# Mutating a minibinder against a DUF1284 protein

The target is a DUF1284 domain-containing protein from Bacillota.

Target sequence: MILLRGHHLFCLLGFRGMGYSKEYVDNMKQLHKTLRENPDSAVKIILGPDELCAHYPNSGEYHCQAEEIYERDAAILQKLQLNVGQQTTWREIETAIKNYSKPDDIATICETCSWRTYGVCEEGIREMHEGKGLRVVK

Starting binder: RFHRLERHEARIRHPAVREFIRRLLANPGMDEDDLYDLRDEFRPRIGGSEAAMPEMIWAMVLYMEEANQ

Backbone model:
Amino acid sequence: MILLRGHHLFCLLGFRGMGYSKEYVDNMKQLHKTLRENPDSAVKIILGPDELCAHYPNSGEYHCQAEEIYERDAAILQKLQLNVGQQTTWREIETAIKNYSKPDDIATICETCSWRTYGVCEEGIREMHEGKGLRVVK
Amino acid sequence: RFHRLERHEARIRHPAVREFIRRLLANPGMDEDDLYDLRDEFRPRIGGSEAAMPEMIWAMVLYMEEANQ
């Protein structure tokens, strides 16, 4: 059972294999690869910090507990018609992304995200619409 | 080769980040561990800039994607 908070559903789409520390990135790569190769993997939507947050360096607890981040979580779940506590699969989440979100949604939901200007999450959503699934990451 | 990384460097104002990118361009054979080691060499030099770390990480992404071209 994989536990994910709302905004990590979009972050996984934009992940390109690099990040704030090697420990954080190695954990993200493992999860990303598991979901890409096994889309029927069971996922539970949770409120608050998940396992990806646990590997966030130095300021992870402060960042992951920020009100802005909880608000982003909620906005994404509402967009995707998903609920905290819901048990589903990654494949169903991909379908929700395809059916309920557009690349342009990133501009409003993730306006203050440091990664927004690089367009990685928008491209990830576009790839879901094209049926490509998660990007291959080295 | 490394065209996107060069364009990224041209947009960077922070001197330490520009130097980091020039080091990437000068060393085309680095692996992922090498990239993190080099980035950590520069971590003390970026000060409190909130933009500098994402700029360096994006440079690392571009480096890896373009190294295989």

All structures and effects on binding described here are computed predictions, not measurements.

## H to N at position 14

Problem: With the starting binder as the baseline, what does H to N at loop position 14 do?

Solution: Predicted affinity is essentially unchanged, so the baseline stays. Neither side chain makes a lasting contact with the target.

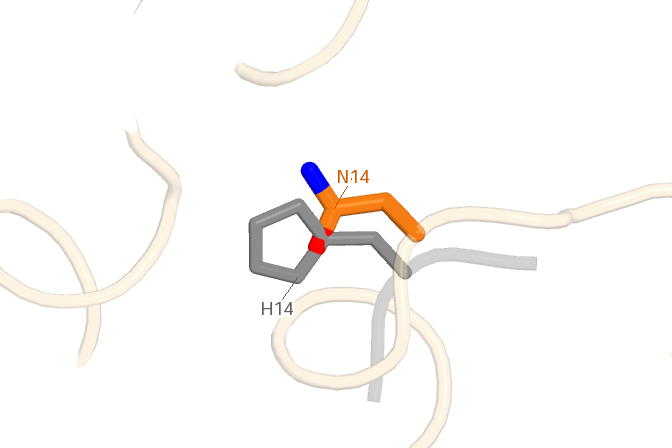
H to N at position 14, with the old side chain gray and the new one orange; target residues, blue in close-ups, are too distant to appear here. The close-ups each come from a single predicted structure, whose polar contacts are dashed; the description keeps to bonds found in a majority of the models.

## D to N at position 33

Problem: How does removing a charge from helix 3, through D to N at position 33, play out?

Solution: Predicted affinity holds level, and D33 stays. A salt bridge to target K22 becomes simple packing against that lysine, suggesting that the charge pair is dispensable.

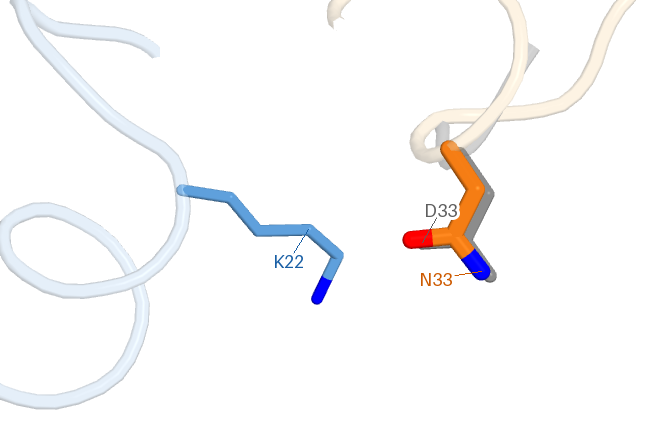
D to N at position 33, with target K22.

## I to V at position 57

Problem: What follows from I to V at position 57, in helix 4?

Solution: There is little change in predicted affinity, and I57 remains. Valine, one carbon smaller, loses target Y20 but still meets M18, G19 and W115. Binder W58 gains contact with target W115, which may compensate.

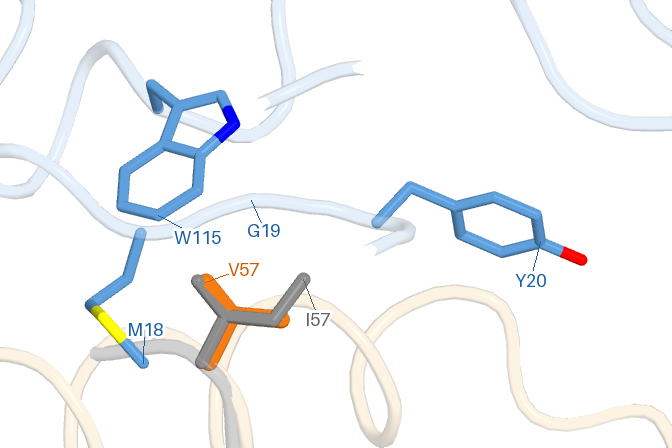
I to V at position 57, with target M18, G19, Y20 and W115.

## P to Q at position 54

Problem: In the same helix, what about P to Q at position 54?

Solution: Predicted affinity increases, and this mutant becomes the baseline. Glutamine keeps proline's packing against target S114 and W115 and adds hydrogen bonds to Y20 and W115, which proline's side chain cannot form. Binder E50 and E55 also gain hydrogen bonds to target Y20 and Y118, respectively. This polar network plausibly explains the gain.

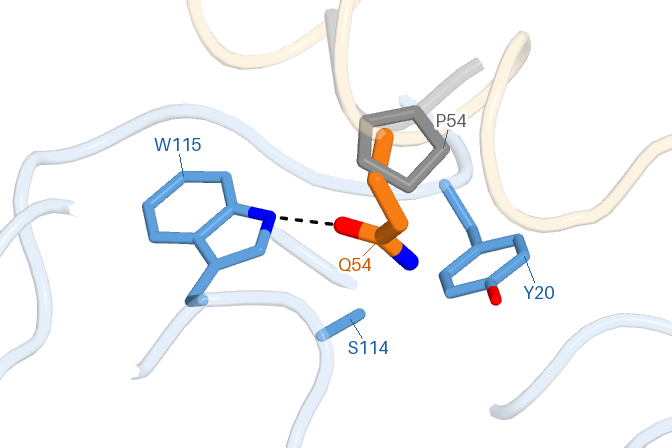
P to Q at position 54, with target Y20, S114 and W115.

## E to F at position 65

Problem: E to F at position 65 puts an aromatic ring late in helix 4. What happens?

Solution: The mutation decreases predicted affinity and is dropped. In this baseline E65 only grazes target R16, and phenylalanine finds no stable partner. A lost charge attraction may matter, though so faint a contact explains little.

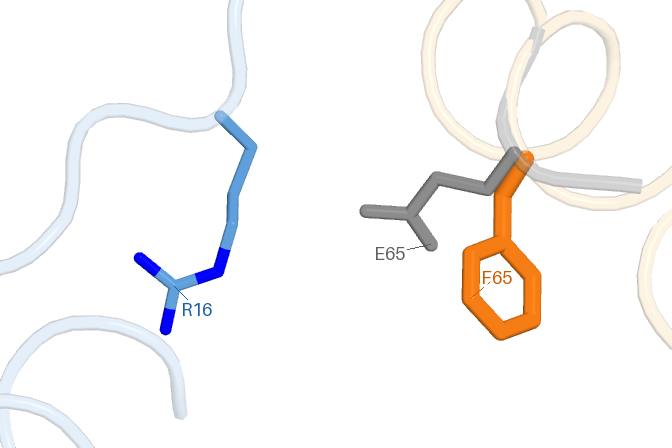
E to F at position 65, with target R16.

## I to F at position 57

Problem: How does a larger side chain fare, with I to F at position 57?

Solution: Predicted affinity decreases, so isoleucine stays. The ring touches target G19, Y20 and W115 but loses M18, while binder E50 and Q54 lose their hydrogen bonds to target Y20. Since valine is tolerated, the site seems to suit a compact, branched side chain.

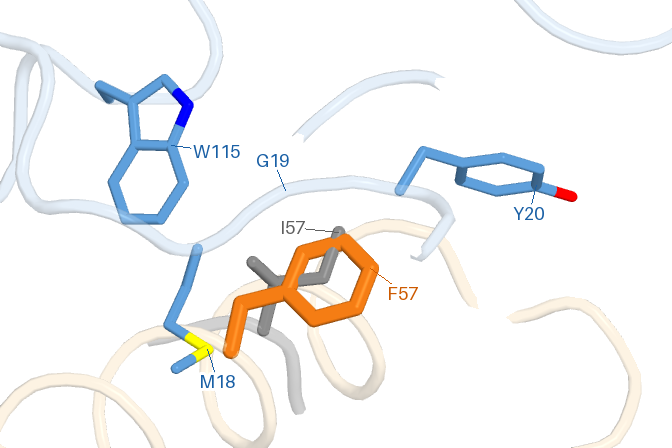
I to F at position 57, with target M18, G19, Y20 and W115.

## R to K at position 39

Problem: R to K at position 39 keeps a positive charge in helix 3. Does the swap matter?

Solution: Predicted affinity is about the same, and the baseline stands. Arginine hydrogen-bonds to the target backbone at G19 and Y20, lysine only at Y20, apparently at little cost.

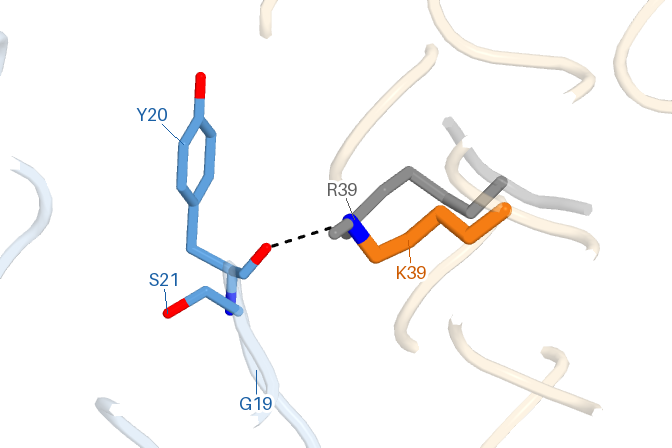
R to K at position 39, with target G19, Y20 and S21.

## Y to I at position 36

Problem: What comes of Y to I at position 36, also in helix 3?

Solution: A decrease in predicted affinity leaves Y36 in place. Tyrosine lies against target M18, S21 and K22 and hydrogen-bonds to the G19 backbone. Isoleucine, shorter and without a hydroxyl, keeps none of this. Binder R43 and Q54 gain contacts, but apparently too little to compensate.

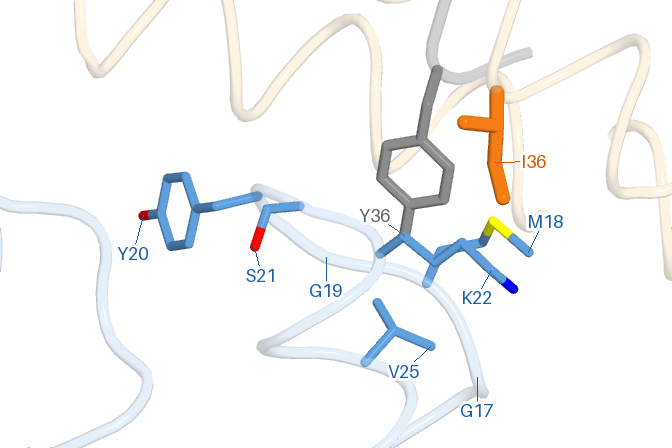
Y to I at position 36, with target residues including M18, G19, S21 and K22.

## R to Q at position 39

Problem: What does a neutral amide do, through R to Q at position 39?

Solution: Predicted affinity increases greatly, giving a new baseline. Glutamine keeps the hydrogen bond to the target's G19 backbone, binder R43 takes over the one to the Y20 backbone, and binder Y36 now reaches target V25. As lysine makes no difference, a shorter, uncharged side chain may be what lets these neighbours settle, though the contacts only partly explain so large a gain.

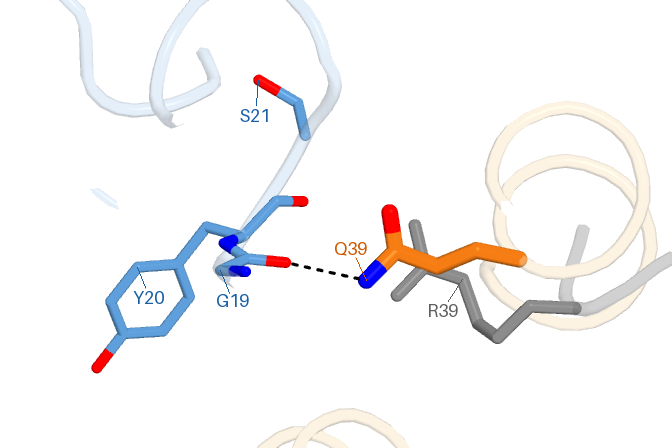
R to Q at position 39, with target G19, Y20 and S21.

## A to R at position 51

Problem: A to R at position 51 adds a long, charged side chain to helix 4. With what result?

Solution: Predicted affinity barely moves, and the mutant is set aside. Neither residue holds a contact with the target, and the gains and losses elsewhere appear to cancel.

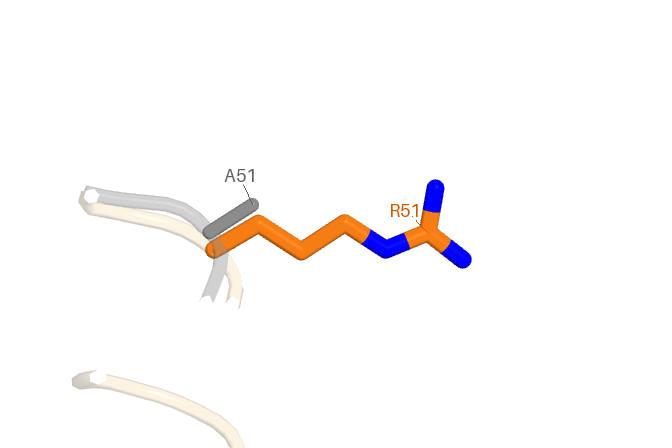
A to R at position 51, with no target residue near enough to draw.

## R to Q at position 11

Problem: Over in helix 1, what is the effect of R to Q at position 11?

Solution: The mutant roughly matches the baseline in predicted affinity and is not kept. Arginine only brushes target T117 and Y118, so glutamine probably gives up little by losing them.

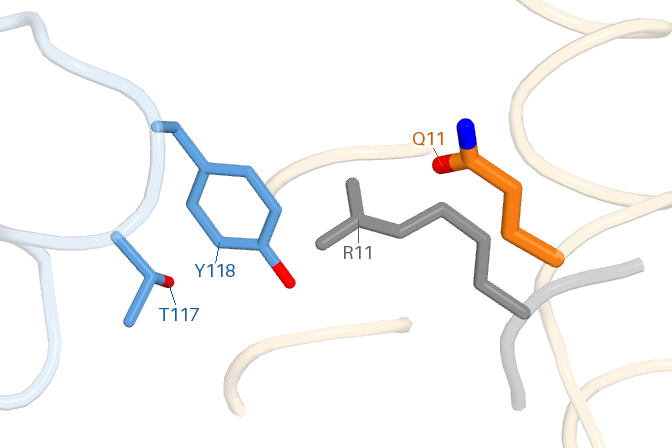
R to Q at position 11, with target T117 and Y118.

## E to T at position 32, L to V at position 35, Y to S at position 36

Problem: What if helix 3 takes E to T at position 32, L to V at position 35 and Y to S at position 36 together?

Solution: Predicted affinity decreases, and all three are discarded. T32 still touches target M18 but loses both the salt bridge to K29 and the like-charge pairing with D26. V35 loses a faint contact with target M18. S36 merely skims target K22, giving up tyrosine's broad packing and backbone hydrogen bond. The earlier isoleucine mutant makes position 36 a likely contributor, but its share is not isolated here.

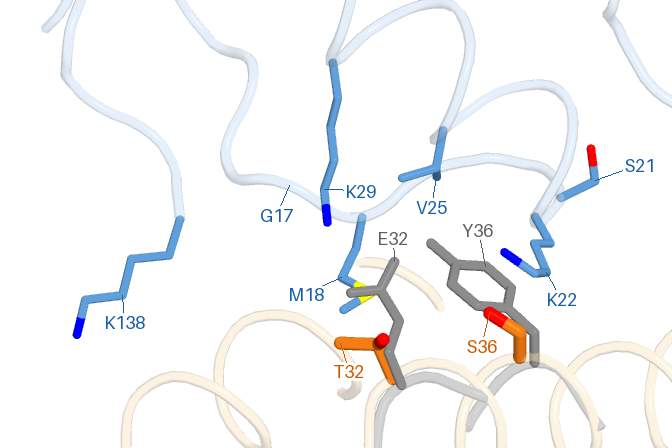
Y to S at position 36 and E to T at position 32, with target residues including M18, K22, V25 and K29.

## L to I at position 35

Problem: Does moving a side-chain branch, with L to I at position 35, make a difference?

Solution: Predicted affinity stays steady, and L35 remains. Both isomers only just reach target M18. Binder E32 loses its own contact with that methionine without evident cost.

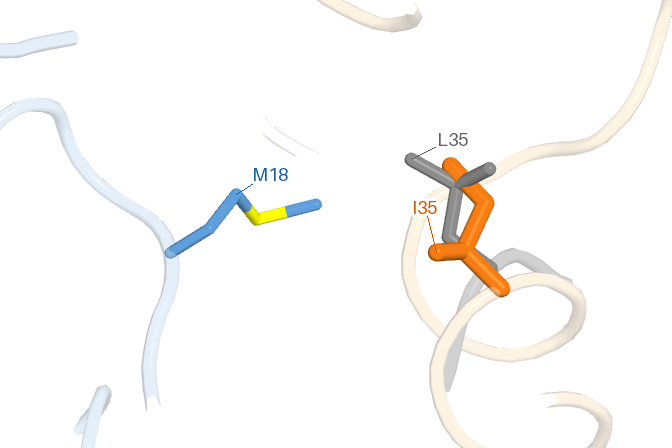
L to I at position 35, with target M18.

## A to R at position 51, Q to V at position 54, V to I at position 61

Problem: In helix 4, how do A to R at position 51, Q to V at position 54 and V to I at position 61 combine?

Solution: Together they increase predicted affinity, and all three enter the baseline. V54 gives up glutamine's hydrogen bonds but nestles against target Y20, S114, W115 and Y118, a largely aromatic patch. I61 keeps target R16 and M18 and extends to W115, while R51 grazes target S114. Since R51 alone changes little, nonpolar packing at 54 and 61 is a plausible cause, but no single mutation can be credited.

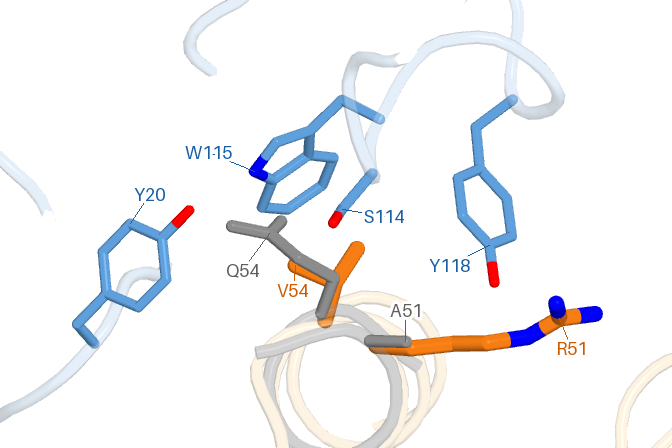
Q to V at position 54 and A to R at position 51, with target Y20, S114, W115 and Y118.

## R to Q at position 11, revisited

Problem: How does R to Q at position 11 behave on this baseline?

Solution: Again predicted affinity is practically unaltered, and R11 stays. This time neither side chain has a persistent target contact.

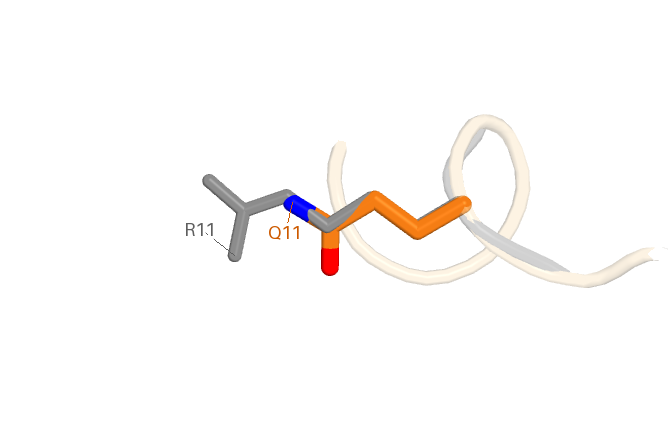
R to Q at position 11, with no target residue in drawing range.

## R to S at position 1

Problem: What does R to S at position 1, in the binder's N-terminal loop, bring?

Solution: Predicted affinity increases, and S1 joins the baseline. Neither residue steadily touches the target, so the contacts do not explain this result.

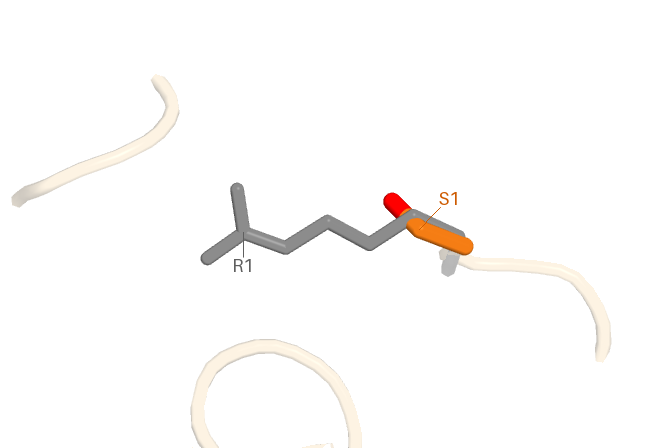
R to S at position 1, with no target residue close enough to show.

## V to Y at position 54

Problem: What happens when V to Y at position 54 introduces a ring?

Solution: Predicted affinity decreases, so valine stays. Tyrosine hydrogen-bonds to target Y20 and still lies against Y20, S114 and W115, but loses Y118. Binder E50 loses its hydrogen bond to target Y20, and binder M53 its packing there, suggesting that the ring crowds its neighbours.

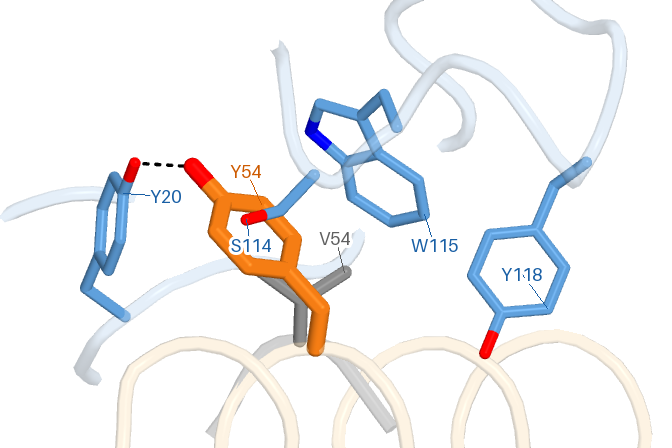
V to Y at position 54, with target Y20, S114, W115 and Y118.

## What this target wants from a binder

The best design overall is: SFHRLERHEARIRHPAVREFIRRLLANPGMDEDDLYDLQDEFRPRIGGSERAMVEMIWAMILYMEEANQ

It carries R to S at position 1, R to Q at position 39, A to R at position 51, P to V at position 54 and V to I at position 61. Its predicted affinity is far above the starting binder's, and its interface is modelled with confidence.

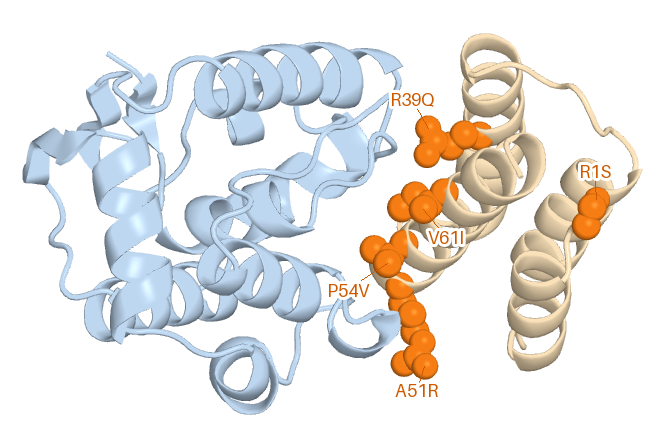
The final complex, with the target pale blue, the binder pale orange and side chains that differ from the start as orange spheres.

The predictions favor a nonpolar face on binder helix 4, where M53, V54, I57, W58, M60, I61 and M64 cover target M18, Y20, W115, Y118 and V120. Position 57 suits isoleucine or valine. Position 54 prefers glutamine to proline, and the design does better still with valine there alongside R51 and I61.

On binder helix 3, they favor tyrosine at 36, which combines broad packing with a hydrogen bond to the target's G19 backbone, and neutral glutamine at 39 over arginine or lysine. Serine is favored at binder position 1 without a contact to explain it, while the single mutations at 11, 14, 33, 35 and 51 matter little. The predictions argue against aromatic rings at binder positions 54 and 57, phenylalanine in place of E65, and smaller side chains in place of Y36.